# Editing a nanobody against a GGDEF domain protein

The target is a GGDEF domain-containing protein from Actinomycetota, and the sequence used may cover just one domain. The binder is a 124-residue nanobody (VHH).

Target sequence: MAVGDTYNIDHVANEIRRLRAAGVTQVCLLVCTAGEPDSSSPPGATTHAAVLRKAAHLFLISLRATDLVVRVADDRFAVLLSNADHSAGYRVRQRLWEQAAMLNLESGPPLLELQVDVYSGPPVARRLCRHLTQSPGSHVSAAVEGPDGS

Starting nanobody: EVQLVESGGGLVRAGGSLRLSCAASLRLFNSNLYDMGWFRQDPGKEREFVAAIILLVDDTSYPDSVKGRFTISKDNARNAVYLQMNNLKPEDTAVYYCAVARVGEFSAEGVDYWGQGTQVTVSS

Backbone model:
């Protein structure tokens, strides 16, 4: 990812604020980590790029035009689903896994494995902050945080 | 709405360099699933692919005719992409168009938004 603002959670936080102002009451956050299955060492730059290219295509064929995809780390993406409850989030996760398997069959190596964590309800922005700030040394606050009752 | 503003064209001698820029609306750079890049066109011909970058993941592609001489890059702070053109040849003379398409659809038929074009002329 280029140096600058693509690792910045501000884009996701701004979209959550915009959706709230527009009256959207349910959003779902998917935190997606893209990699190769069973890798014992970091991939080379060419393999890493190919995996990310496959992930970009996966998101295009799996998500709606109203969904937001933001790269939030070198191998991690935040996907914001508008007008989506927890159940919708799990359905999108399953679709992502199914479509990734199909892309792997069609294109072969390098294989894409996508880890997907699903968050919904009022604390979505806080969950985004946690995932981004759980990287070593990073701290960011989002204005749209709320409690998650789990 | 997407607005594309190109600049940087001009006249240059063979072997020289130019840098084209294309500034895009902030909405495009909010990490949407787009490819952005450049086509070029000789009079009476179809537009020819020159360079593309997948904005989400920074993956770049080029045809063999410009590979090694042209480099596309993006600048999220300025909401822009750049085409650095080195070792220019007379056959690079064309109108260069900035273009935006959905990921994987960067062909002349798949482009969603075109710039107005900027002339590049390479003299012998």

The site combines a helix, neighboring strands and a connecting loop. Target residues L52, A56, F59, L60, V69, V70 and F77 form a hydrophobic surface, accompanied by the positively charged R53 and R71. Numbering runs sequentially along each chain, without an antibody scheme. All structures and binding outcomes here were computed, not measured.

## 1. D58I

D58I gave weaker predicted binding than the starting design. The nanobody's D58, in CDR2, had formed a salt bridge with target R71. Isoleucine cannot pair with a charge, which may explain the loss, although this candidate had no reliable pose to inspect.

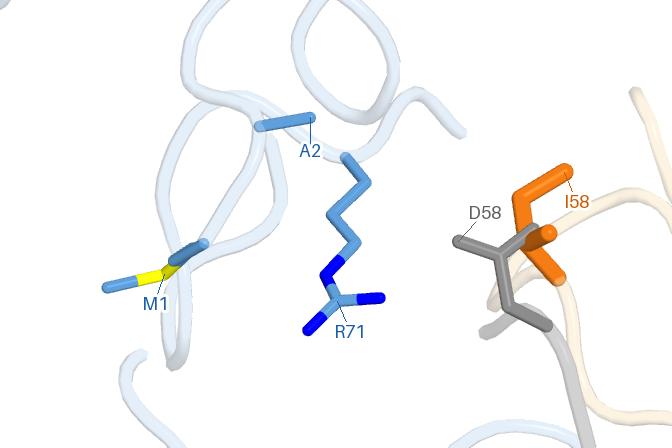
D58I near target M1, A2 and R71, with the old side chain gray, the new one orange and target residues blue. The close-ups each come from a single predicted structure, whose polar contacts are dashed; some don't hold up in repeat predictions, and the text doesn't count them.

## 2. V103F

V103F was predicted to be harmless but no improvement, and it was not kept. In CDR3, V103 had rested against target A56. The phenylalanine lay against L60 instead, and the pose shifted, so the larger side chain seems to have traded one hydrophobic contact for another.

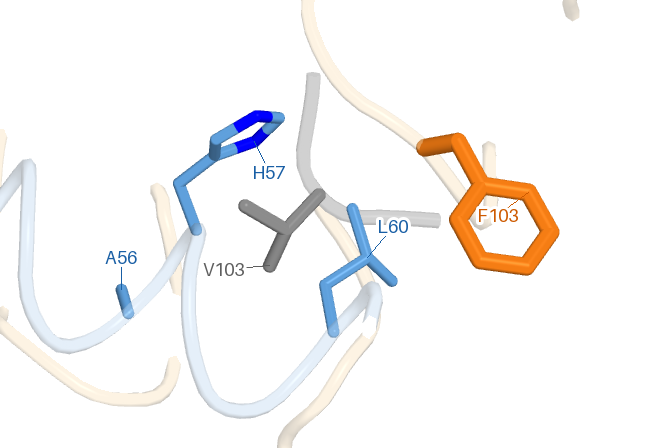
V103F with target A56, H57 and L60.

## 3. D59P

D59P was predicted to destabilize the complex severely. D59 in CDR2 had both leaned on target R53 and formed a salt bridge with it. Proline removes the charge and restricts the backbone. Either could matter, and the model was too uncertain to separate them.

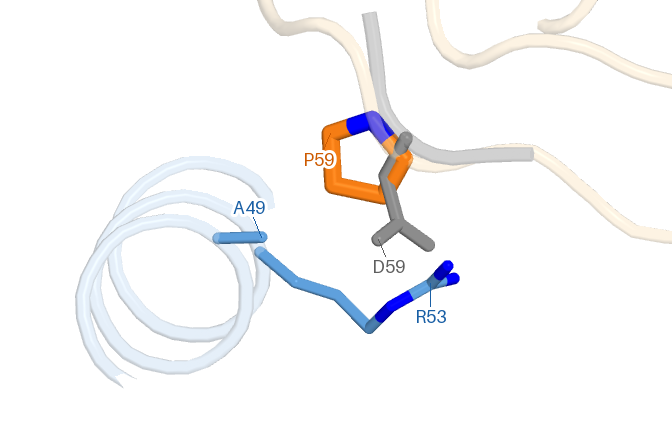
D59P beside target A49 and R53.

## 4. V57Q

With V57Q, predicted binding was weaker. This CDR2 valine had nestled against target L52, A56 and F77 while its backbone hydrogen-bonded to R71. No dependable pose emerged, but a longer, polar side chain is plausibly a poor match for that greasy patch.

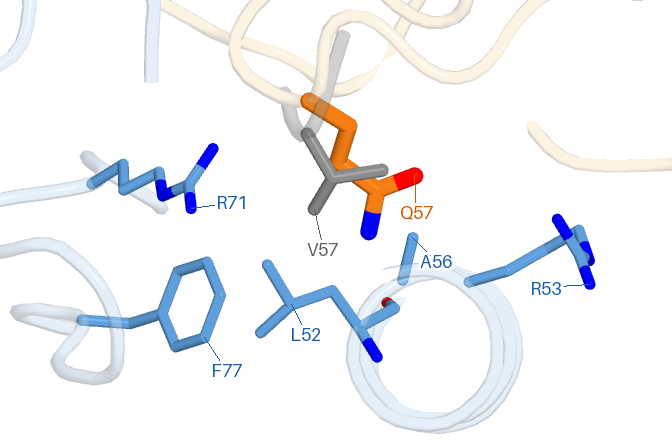
V57Q, laid onto the earlier design's pose, with target L52, R53, A56, R71 and F77.

## 5. V57W

V57W was predicted to be harmful, and its placement on the target was uncertain. Tryptophan is largely hydrophobic but much bulkier than valine. The space by target L52, A56 and F77 may therefore select for size and shape as well as greasiness.

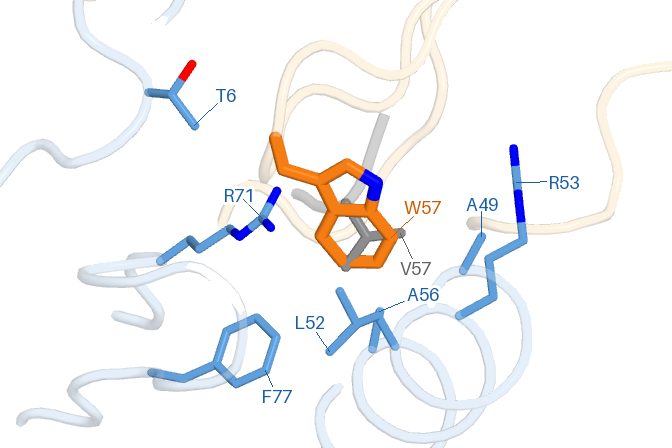
V57W among target T6, A49, L52, R53, A56, R71 and F77.

## 6. V57D

V57D made predicted binding far weaker, again without a trustworthy pose. Aspartate is close to valine in size, but burying its charge against target L52 and F77 would probably be costly, even with R71 nearby. The starting sequence remained the best design so far.

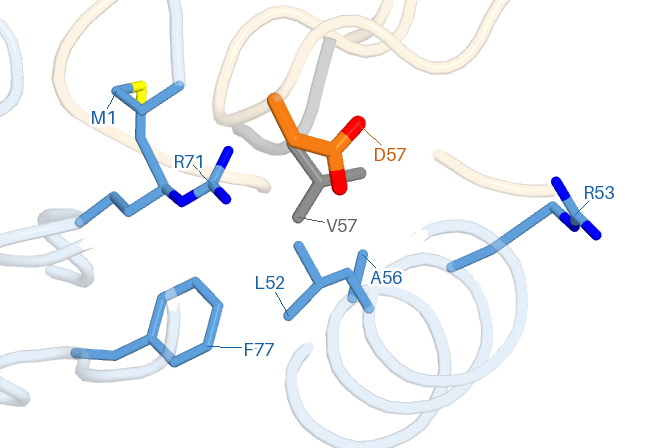
V57D, superimposed on the earlier design's pose, with target M1, L52, R53, A56, R71 and F77.

## 7. I54M/E105R

I54M/E105R was predicted to stabilize the complex and became the best design so far. In CDR2, I54 had only grazed target R53 and A56, whereas M54 settled against R53. A flexible, unbranched methionine may follow the arginine's hydrocarbon stem more easily. Position 105 in CDR3 made no consistent target contact before or after its charge reversal. Neither edit was tried alone, so the gain belongs to the pair.

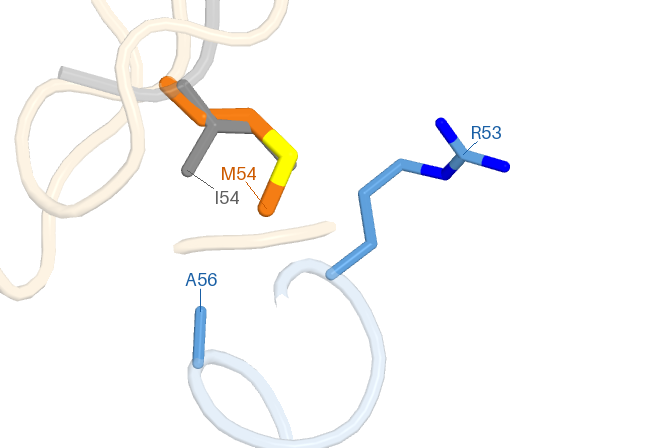
I54M next to target R53 and A56.

## 8. L33F

L33F was predicted to be very harmful relative to the I54M/E105R design. The nanobody's L33, in CDR1, had sat against target F59, L60 and V69. Phenylalanine keeps the hydrophobic character but changes the shape. It may have fitted poorly in this version of the loop, though no reliable pose was available to show that.

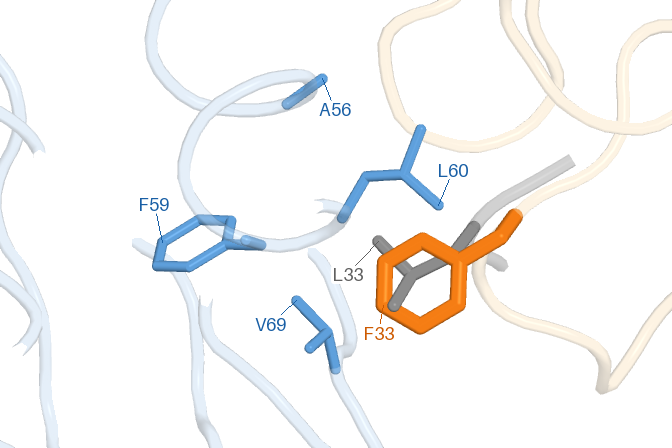
L33F with target A56, F59, L60 and V69.

## 9. S31F

Predicted binding was stronger with S31F, which was carried forward. S31 in CDR1 had only brushed target V69, and F31 made no lasting target contact. However, the neighboring N30 gained a hydrogen bond to the backbone of target D67. The benefit may thus have been indirect, arising from how CDR1 was arranged.

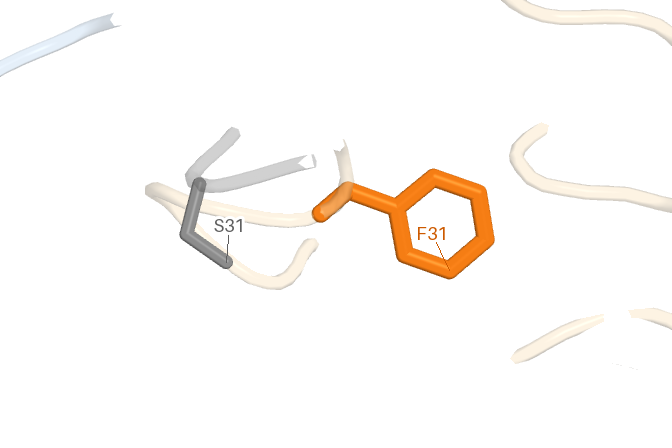
S31F, with the old binder laid onto the new pose and no target residue close enough to draw.

## 10. N30Y/L33V

N30Y/L33V was predicted to destabilize the complex greatly compared with the best design so far. In CDR1, Y30 gave up the hydrogen bond to target D67 and lay against H11. The shorter V33 still reached target F59 and L60 but no longer V69. The nanobody's V103 also lost touch with target A56. Both edits removed contacts, so neither can be singled out as the cause.

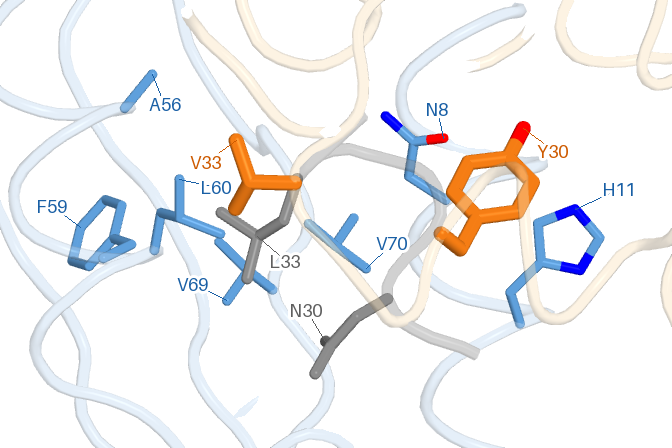
N30Y/L33V, with the old binder laid onto the new pose, showing target N8, H11, A56, F59, L60, V69 and V70.

## 11. M54W/D59E

M54W/D59E led to much weaker predicted binding, and the candidate could not be placed with confidence. Both CDR2 residues had contacted target R53, with D59 supplying the salt bridge. Tryptophan adds rigid bulk, while glutamate keeps the charge but holds it farther out. Either or both could have disturbed the fit around that arginine.

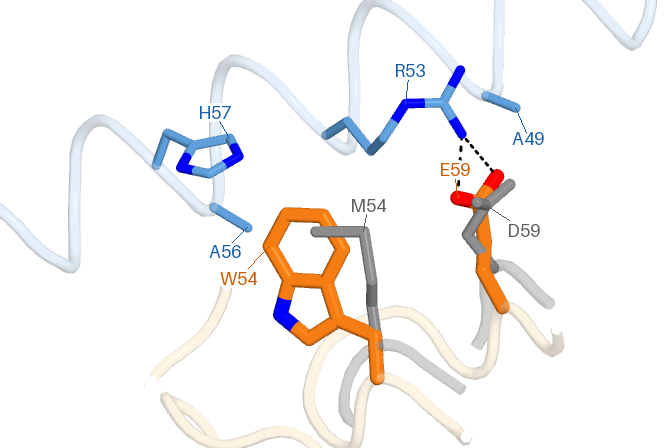
M54W/D59E near target A49, R53, A56 and H57.

## 12. V103F

V103F, now added to the design carrying S31F/I54M/E105R, was predicted to be strongly harmful. F103 kept the valine's contact with target A56 and added R53, but L56 in the nanobody's CDR2 came away from target F59.

In candidate 2, the same edit had been neutral, with the ring against L60 in a shifted pose. Here it may have found room only at the expense of existing hydrophobic packing. An edit tolerated in one background need not be tolerated in another.

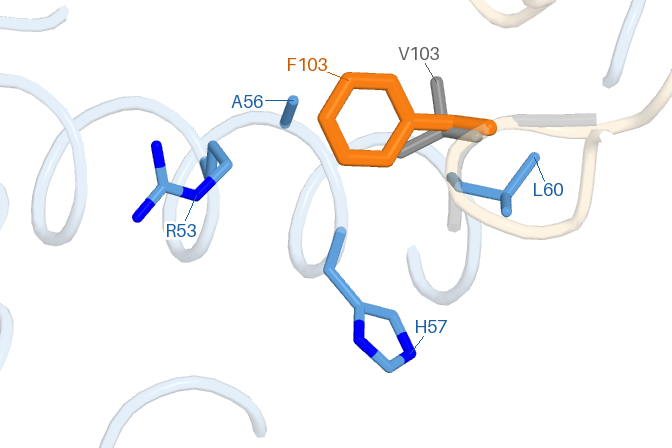
V103F with target R53, A56, H57 and L60.

## 13. L33F

L33F, retried with S31F present, left predicted binding essentially unchanged and was not adopted. F33 retained the contacts with target F59, L60 and V69 and also reached L63. Meanwhile, the backbone of framework residue N76 gained a hydrogen bond to target Y7. These additions brought no clear benefit.

Only S31F distinguished this candidate from candidate 8, which suggests that the rest of CDR1 determines whether the ring can be accommodated.

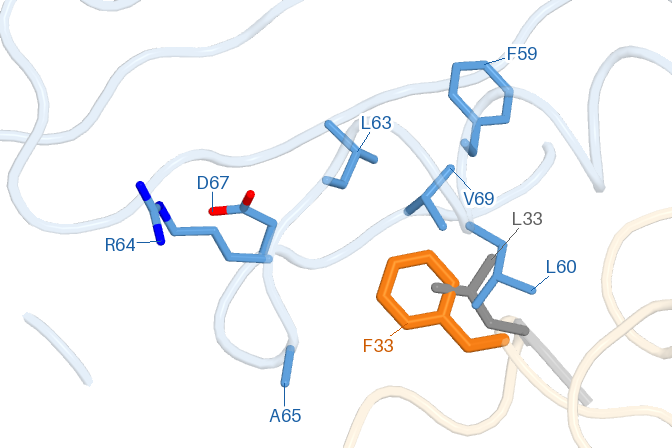
L33F among target F59, L60, L63, R64, A65, D67 and V69.

## 14. L33N

L33N was predicted to be harmful. Where leucine had packed against target F59, L60 and V69, asparagine only skimmed L60, A65, D67 and V69. The two side chains are similar in size, so the polar amide probably could not replace leucine's hydrophobic packing.

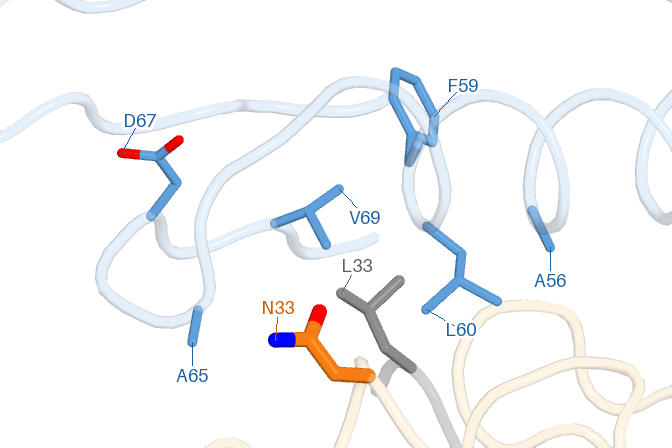
L33N with target A56, F59, L60, A65, D67 and V69.

## 15. F29S

F29S was predicted to be helpful and joined the best design so far. In CDR1, F29 had lain against target E15 and L68, while the smaller S29 touched T66. The nanobody's N30 lost its hydrogen bond to target D67 but came to rest against A65. Removing the ring may have let CDR1 sit more comfortably along the target loop. Evidently the D67 bond was not essential in the model.

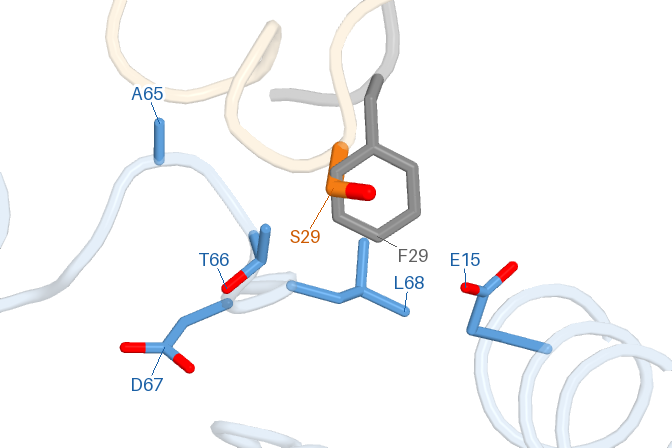
F29S beside target E15, A65, T66, D67 and L68.

## 16. V57R/D58G

V57R/D58G sharply weakened predicted binding, left no credible pose and was discarded. V57 had been touching target L52 and F77, with its backbone bonded to R71, whereas D58 by now made only a glancing contact with R71. Arginine puts a long, positive side chain at a hydrophobic spot near target R53 and R71, and glycine makes CDR2 more flexible. The result agrees with the earlier V57 edits, but the individual effects were not isolated.

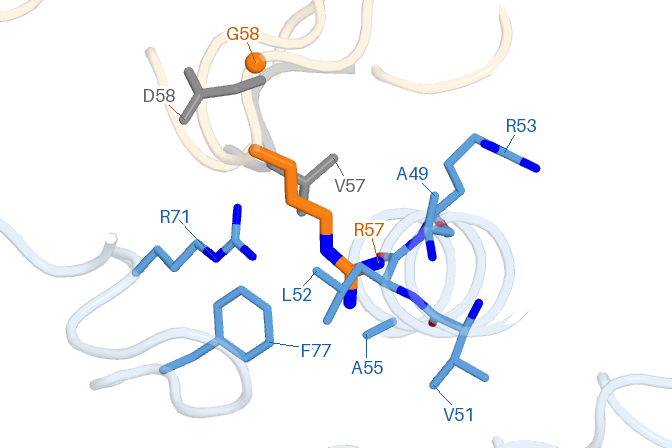
V57R/D58G, laid onto the earlier design's pose, with target A49, V51, L52, R53, A55, R71 and F77.

## The final design

Candidate 15 was the best overall, carrying F29S/S31F/I54M/E105R. Its predicted binding was far stronger than that of the starting nanobody, and its interface was modelled confidently.

Final nanobody: EVQLVESGGGLVRAGGSLRLSCAASLRLSNFNLYDMGWFRQDPGKEREFVAAIMLLVDDTSYPDSVKGRFTISKDNARNAVYLQMNNLKPEDTAVYYCAVARVGRFSAEGVDYWGQGTQVTVSS

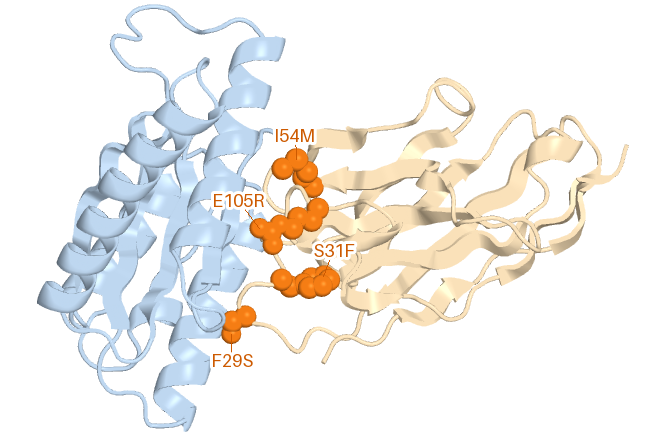
The final complex, with the target pale blue, the binder pale orange and side chains that differ from the start as orange spheres.

## What this target wants from a binder

The predictions favor medium-sized hydrophobic side chains at the center of the interface. The nanobody's L33 covers target F59, L60 and V69, and V57 meets L52 and F77 while its backbone bonds to R71. L56, which was never edited, spans target A56, F59, V69, V70 and F77. In CDR3, a compact V103 suits target A56 and H57, while the untested R102 lies against L60.

Around target R53, the favored arrangement is an aspartate at binder position 59 and a flexible methionine at 54, though M54 was only introduced together with R105. D58 was preferable to isoleucine at the start, but its salt bridge did not persist.

In CDR1, the models favor a small serine at 29 and phenylalanine at 31, the latter apparently acting indirectly. In the final model, N30 and N32 hydrogen-bond to the target backbone at A65 and V69, respectively, and framework residues N76 and A77 meet target Y7.

The predictions argue against polar, charged or very bulky residues at binder position 57, a polar residue at 33, and proline at 59. Phenylalanine at 33 or 103 was neutral at best and very harmful in some backgrounds, so extra bulk there is best avoided.